Client: The surface to be covered is a helical face of eL18, a protein of the archaeal large ribosomal subunit. The binder is a nanobody, numbered sequentially rather than by an antibody scheme.

Target: MTKRTGPTNESTKQIIVSLYHASEKNKVKLWRDIAERLQKSSRIIPSVNLSKIEKYAKNETETIIIPGKLLGDGLITKKITVSSLKASKAAIKKLTACGGKYITLEELIKTNPKGKTTRIMA

Starting nanobody: QVQLQESGGGLVQPGGSLRLSCAASGSIDSLYYVGWYRQAPGKQREPVAISLGGDDIKYAEPVKGRFTISRDNAQNKVYLQMNSLKPEDTAVYYCWLRNIPTRRESWGQGTQVTVSS

Predicted complex (target, then binder):
Amino acid sequence: MTKRTGPTNESTKQIIVSLYHASEKNKVKLWRDIAERLQKSSRIIPSVNLSKIEKYAKNETETIIIPGKLLGDGLITKKITVSSLKASKAAIKKLTACGGKYITLEELIKTNPKGKTTRIMA
Amino acid sequence: QVQLQESGGGLVQPGGSLRLSCAASGSIDSLYYVGWYRQAPGKQREPVAISLGGDDIKYAEPVKGRFTISRDNAQNKVYLQMNSLKPEDTAVYYCWLRNIPTRRESWGQGTQVTVSS
């Protein structure tokens, strides 16, 4: 039974291709690292809750990149930019309510192609 | 391994058009770069049109505006539309794939394009 707002596998493949392309175009290993992690985790993608971000984020200037899904459990009080493959609606609401920002991986590539001031959290 | 077979080459007058086709033996998904190279007599094989994914397509300077690469995902085919052909376009044209994660390349056997002077 196909339930669709669009093909999930195709959307994930397109993001992975975009990451590989960005890595080669900008000579930035970060994007290839993320792409590889997403490919290897295709059966079970990693999840990171807001509580882990709150605990381990070192400052509010770094963008946290999750090669998987952002989930909304826990408290977030730091004003942090987070980018991920997927995010729950609850996570996005909590993050933005405290002044943080959620952006997609494609948006991150466009606005920060060199990957400066970023950290992978898995 | 993906095997490639080109078709559509031939003899054409200057100013004419040809459409090259490349059929892949297996599914080509978005994890492949695709393209066309050519080799004229006595010269090194050179890239003509490379699709790097998304909207990023690179054309060799001599063919910009005249050649268009395209792809049919449903049929696992890659095309090269060649317009306003010139004698200097005479070459064997090769279909090319590169698997993005592994960087492994596949090449077709080539198809001859001859533009009469």

Consultant: Structures and binding effects alike are computed here, not measured. Residues belong to the nanobody unless I say they are the target's.

Client: If Asp29Tyr and Arg103Met are the only differences from the start, does binding stay the same?

Consultant: No, predicted binding decreases. These positions lie in the binding loops CDR1 and CDR3, but neither design docks convincingly, so contacts cannot explain the drop.

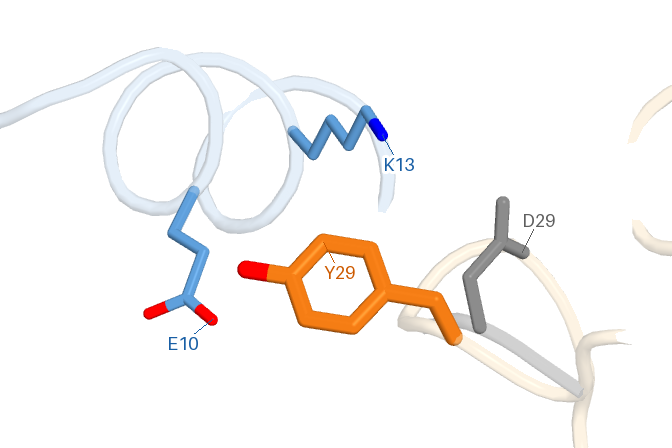
Asp29Tyr is shown with target Glu10 and Lys13, with the old side chain gray, the new one orange and target residues blue. Throughout, dashed lines are the polar contacts of just the one model drawn; the text follows the consensus of the predictions, so the two can differ.

Client: With Asp29Gln and Arg103Gly instead, does binding suffer?

Consultant: Yes, it is expected to. Again there is no reliable placement to interpret, and the start remains the working design.

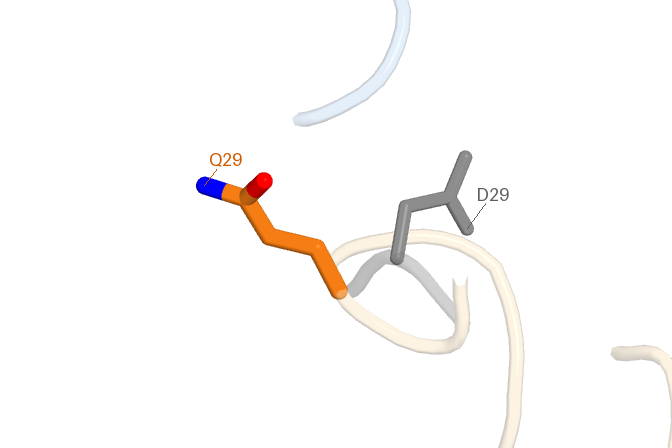
Asp29Gln is shown with the old binder overlaid on the new pose and no target residue nearby.

Client: What do Leu31Phe and Ile100Leu do to affinity?

Consultant: They raise predicted affinity greatly, giving a new working design with a defined pose. In CDR1, Phe31 rests against target Ile16, Val17, Tyr20 and Gln39. In CDR3, Leu100 meets target Tyr20, while its backbone hydrogen-bonds to target Arg32. Burying this largely hydrophobic patch probably anchors the binder, though neither mutation can be credited alone.

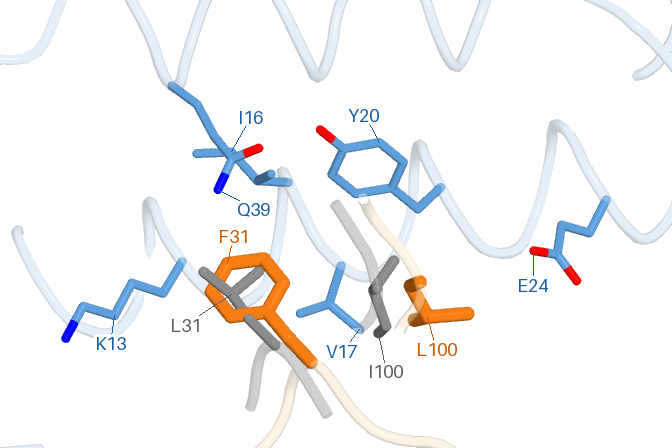
Leu31Phe and Ile100Leu are shown with target Ile16, Val17, Tyr20 and Gln39.

Client: How does a variant with Asp56Glu and Arg98Pro compare with that design?

Consultant: It probably underperforms by a wide margin. Asp56 in CDR2 grazes target His21, and Arg98 in CDR3 forms a salt bridge with target Glu24, whereas the variant has no dependable pose. Proline cannot make that bridge and may distort the loop.

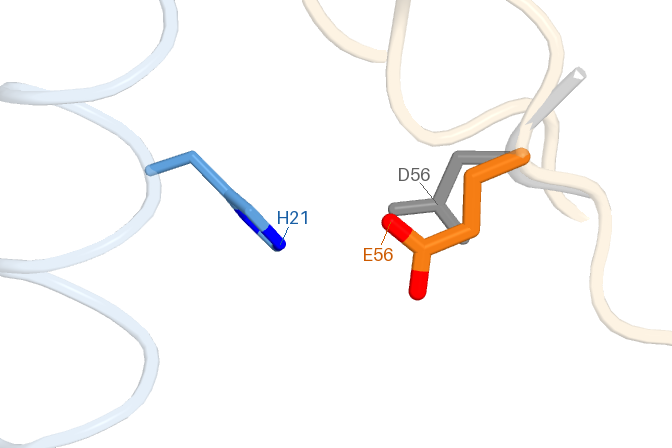
Asp56Glu is overlaid on the earlier pose beside target His21.

Client: If only Gly53Val and Thr102Ser are made, is binding unchanged?

Consultant: No, modelled binding increases, and both are kept. Gly53 in CDR2 has no consistent contact, but valine nestles against target Val17 and His21, plausibly extending the buried patch. Ser102 in CDR3 just brushes target Arg32, where threonine has no lasting partner. The two effects are not separated.

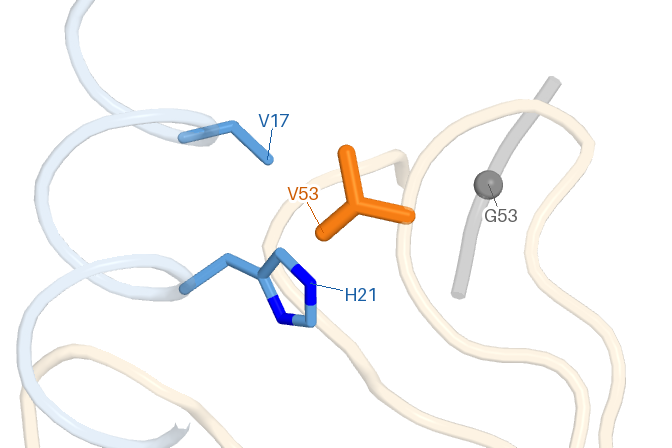
Gly53Val is shown with target Val17 and His21.

Client: Would Asp29Thr and Tyr33Gln hurt binding?

Consultant: Yes, severely, according to the prediction. Thr29 lacks aspartate's salt bridge to target Lys13. Tyr33, also in CDR1, both leans on and hydrogen-bonds to target His21, while glutamine only skims target Glu24. An added contact between Phe31 and target Gln39 apparently cannot compensate.

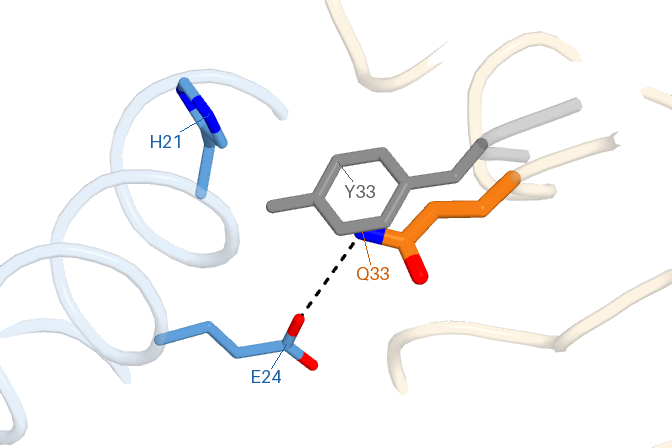
Tyr33Gln is shown with target His21 and Glu24.

Client: What happens to affinity with Asp29Glu and Ser102Trp?

Consultant: Computed affinity falls sharply. The bridge from Asp29 to target Lys13 and Ser102's light touch on target Arg32 give way to an uncertain placement. Glutamate keeps the charge but reaches farther, and tryptophan is far bulkier than serine; either could spoil the fit.

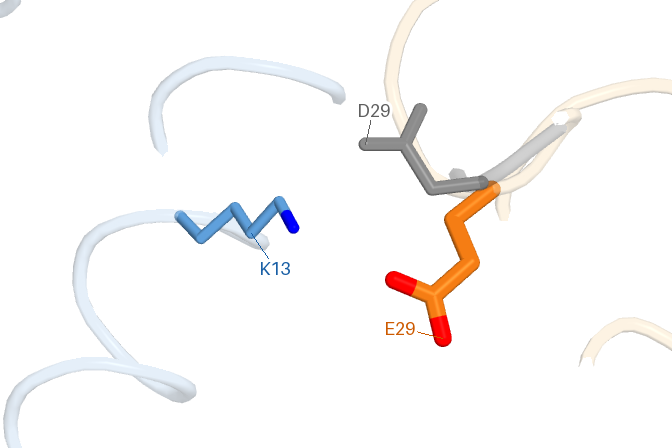
Asp29Glu is overlaid on the earlier pose beside target Lys13.

Client: Evaluate Tyr33Val with Pro101Phe against the working design.

Consultant: The variant probably does far worse, and it finds no convincing pose. Valine cannot reproduce Tyr33's hydrogen bond to target His21. Pro101 in CDR3 lies against target Tyr20 with its backbone bonded to target Arg32, an arrangement that may depend on proline's rigidity.

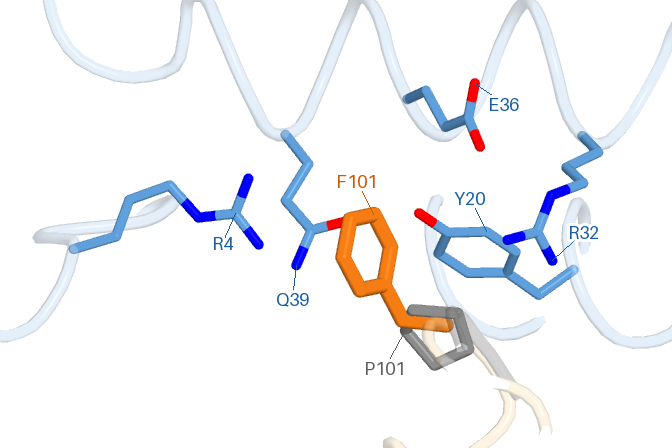
Pro101Phe is shown with target Tyr20, Arg32, Glu36 and Gln39.

Client: With Arg98Glu and Pro101Asn as the only differences, does binding hold steady?

Consultant: No, it is predicted to drop steeply, with no trustworthy pose. Replacing the arginine that pairs with target Glu24 by an acid could cause repulsion. Asparagine may also loosen the loop where proline meets target Tyr20 and Arg32.

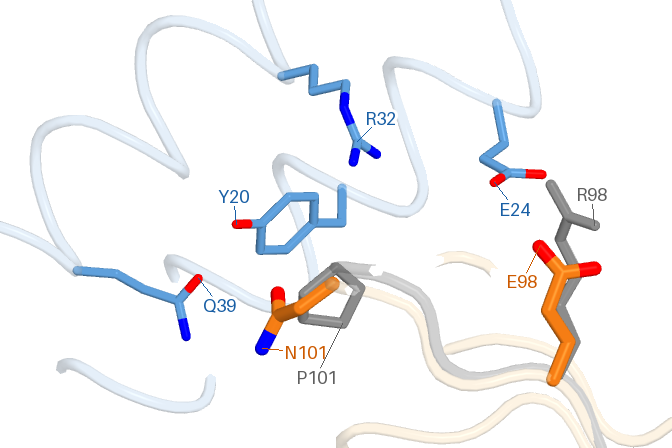
Pro101Asn and Arg98Glu are overlaid on the earlier pose with target Tyr20, Glu24 and Arg32.

Client: Does binding suffer with Phe31Gln and Leu100Tyr?

Consultant: Yes, modelled binding suffers badly, and the placement becomes unclear. In the working design, Phe31 covers target Lys13, Ile16, Val17 and Tyr20, and Leu100 adjoins that same tyrosine. Polar glutamine is probably a poor cover for this patch, while tyrosine may be too large for leucine's place.

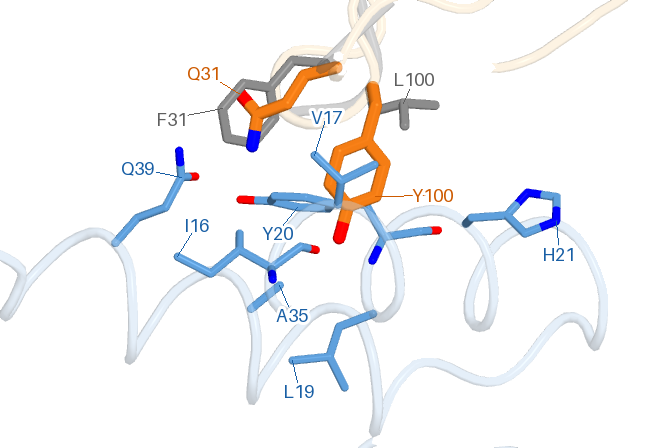
Leu100Tyr and Phe31Gln are overlaid on the earlier pose with target Ile16, Val17 and Tyr20.

Client: What do Leu52Ile and Leu100Val do to affinity?

Consultant: They greatly reduce expected affinity. Ile52 in CDR2 touches target His21, as leucine does. Val100 contacts target Val17 and Tyr20 but loses the backbone bond to target Arg32.

Elsewhere, Phe31, Tyr33 and Arg103 lose their packing against target Tyr20, His21 and Arg32, respectively. Ser30 gains contacts with target Glu10 and Lys13, and Arg103 bridges to target Glu24. Branching closer to the backbone may shift the loops, so even conservative mutations can rearrange an interface.

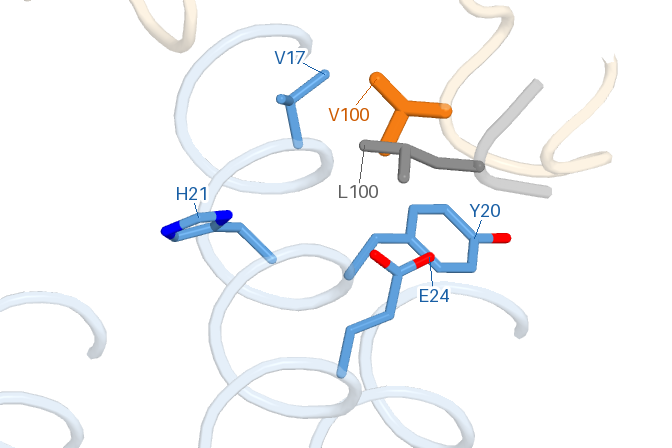
Leu100Val is shown with target Val17, Tyr20, His21 and Glu24.

Client: How does Asp56Glu with Arg98Tyr measure up?

Consultant: It probably outperforms the working design, and replaces it. The longer Glu56 hydrogen-bonds to target His21, which aspartate hardly reaches. Tyr98 trades the salt bridge with target Glu24 for a hydrogen bond plus packing. Either may help. This also points to proline as the trouble in the earlier Asp56Glu variant, although the background has changed.

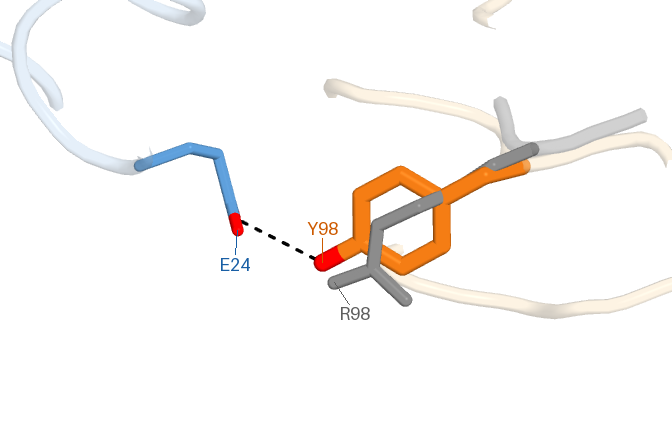
Arg98Tyr is shown with target Glu24.

Client: If Leu52Glu and Leu100Phe are added, does binding stay the same?

Consultant: No, computed binding decreases greatly. Glu52 scarcely touches target His21, against which leucine fits closely. Phe100 keeps the contacts with target Tyr20 and Arg32 and adds target Val17. Lost packing at 52 is a plausible cause, but the larger ring at 100 may share the blame.

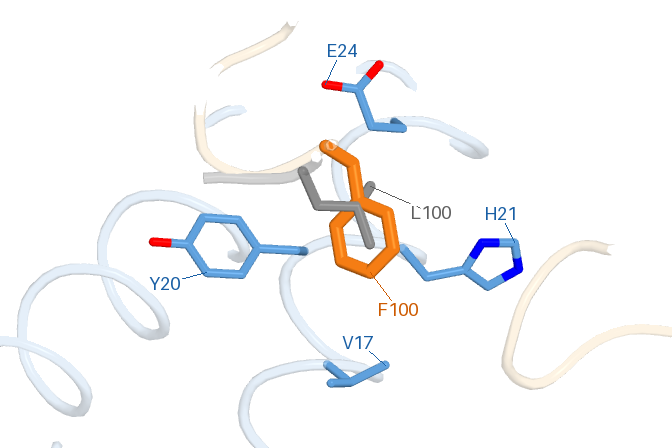
Leu100Phe is shown with target Val17, Tyr20, His21 and Glu24.

Client: Would Ser30Phe and Phe31Val weaken binding?

Consultant: Yes, that is the prediction. Ser30 only brushes target Gln14 and Val17, whereas Phe30 spreads over target Lys13, Ile16, Val17 and Gln39. Val31, however, retains only target Tyr20, giving up target Ile16 and Val17. A ring one position earlier seems an imperfect substitute.

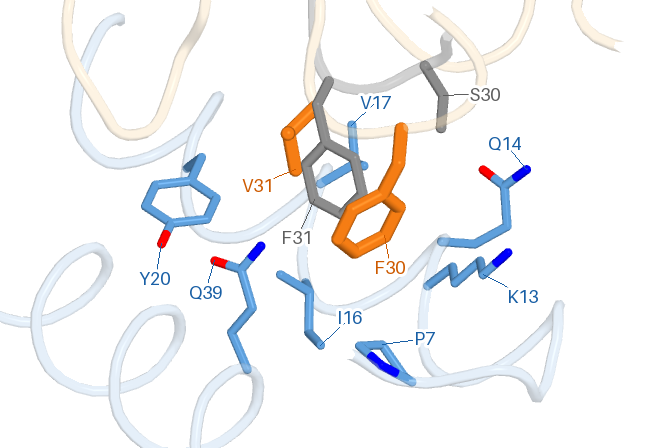
Phe31Val and Ser30Phe are shown with target Lys13, Ile16, Val17, Tyr20 and Gln39.

Client: What is the effect of Phe31Gln and Tyr98Lys on affinity?

Consultant: They lower predicted affinity. Of phenylalanine's partners, Gln31 keeps only target Val17. Lys98 forms a salt bridge with target Glu24 in place of tyrosine's hydrogen bond and packing. The charge pair apparently does not repay the lost coverage.

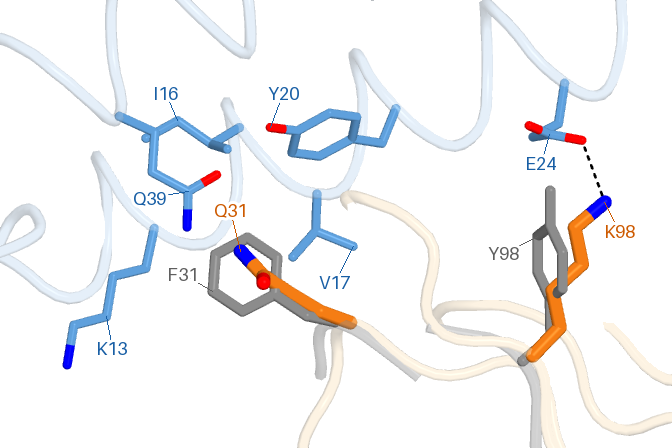
Phe31Gln and Tyr98Lys are shown with target Ile16, Val17, Tyr20 and Glu24.

Client: Assess Leu100Tyr with Arg103Glu against the working design.

Consultant: It probably falls far short, and it docks differently. Tyr100 leaves target Tyr20 and Arg32 for target Gly6, Pro7, Lys13, Ile16 and Gln39. Arg103 lies against target Arg32 despite their like charges, so an acid might seem attractive, yet Glu103 pairs with target Lys13 instead. Tyrosine at 100 again accompanies a disrupted pose, though never as a lone mutation.

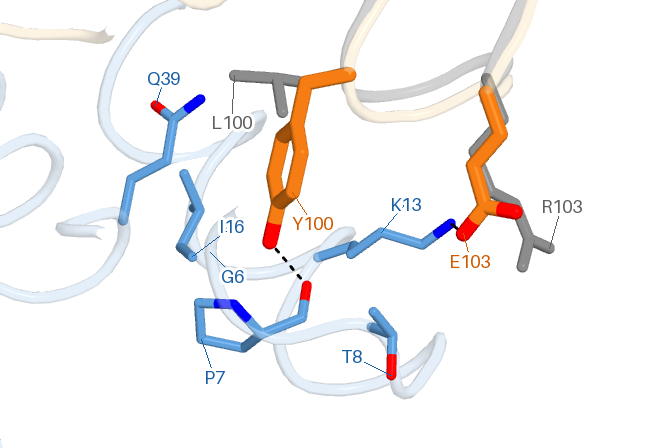
Leu100Tyr and Arg103Glu are shown with target Pro7, Lys13, Ile16 and Gln39, with the old binder overlaid on the new pose.

Client: Which design is best overall?

Consultant: The one carrying Leu31Phe, Gly53Val, Asp56Glu, Arg98Tyr, Ile100Leu and Thr102Ser. Its predicted binding is far better than the start's, with moderate confidence in the interface.

Final nanobody: QVQLQESGGGLVQPGGSLRLSCAASGSIDSFYYVGWYRQAPGKQREPVAISLVGDEIKYAEPVKGRFTISRDNAQNKVYLQMNSLKPEDTAVYYCWLYNLPSRRESWGQGTQVTVSS

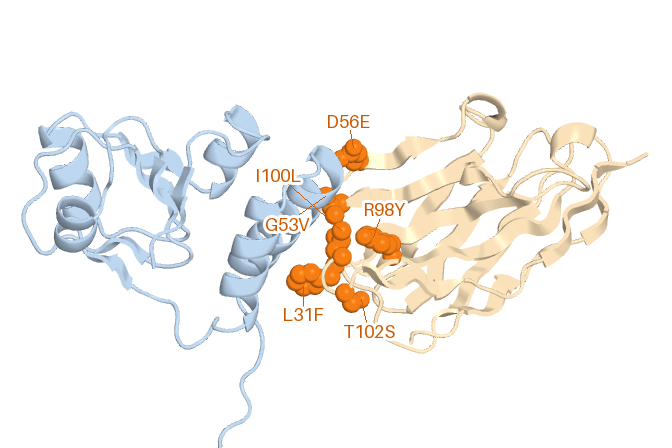
The final complex shows the target in pale blue and the binder in pale orange, with mutated side chains as orange spheres.

Client: So what does this target want from a binder?

Consultant: The predictions favor hydrophobic cover for target Ile16, Val17 and Tyr20: an aromatic ring at 31, leucine at 100 and proline at 101, the last two offering their backbones to target Arg32. Around target His21, they favor nonpolar Leu52 and Val53 with hydrogen bonds from Tyr33 and Glu56. Target Glu24 suits a side chain that both packs and hydrogen-bonds, such as Tyr98.

Because the mutations come in pairs, individual preferences are inferences. Still, the predictions argue for keeping Asp29, Tyr33 and Pro101, and for avoiding small or polar residues at 31, an acid at 52, proline or an acid at 98, and valine or aromatic rings at 100.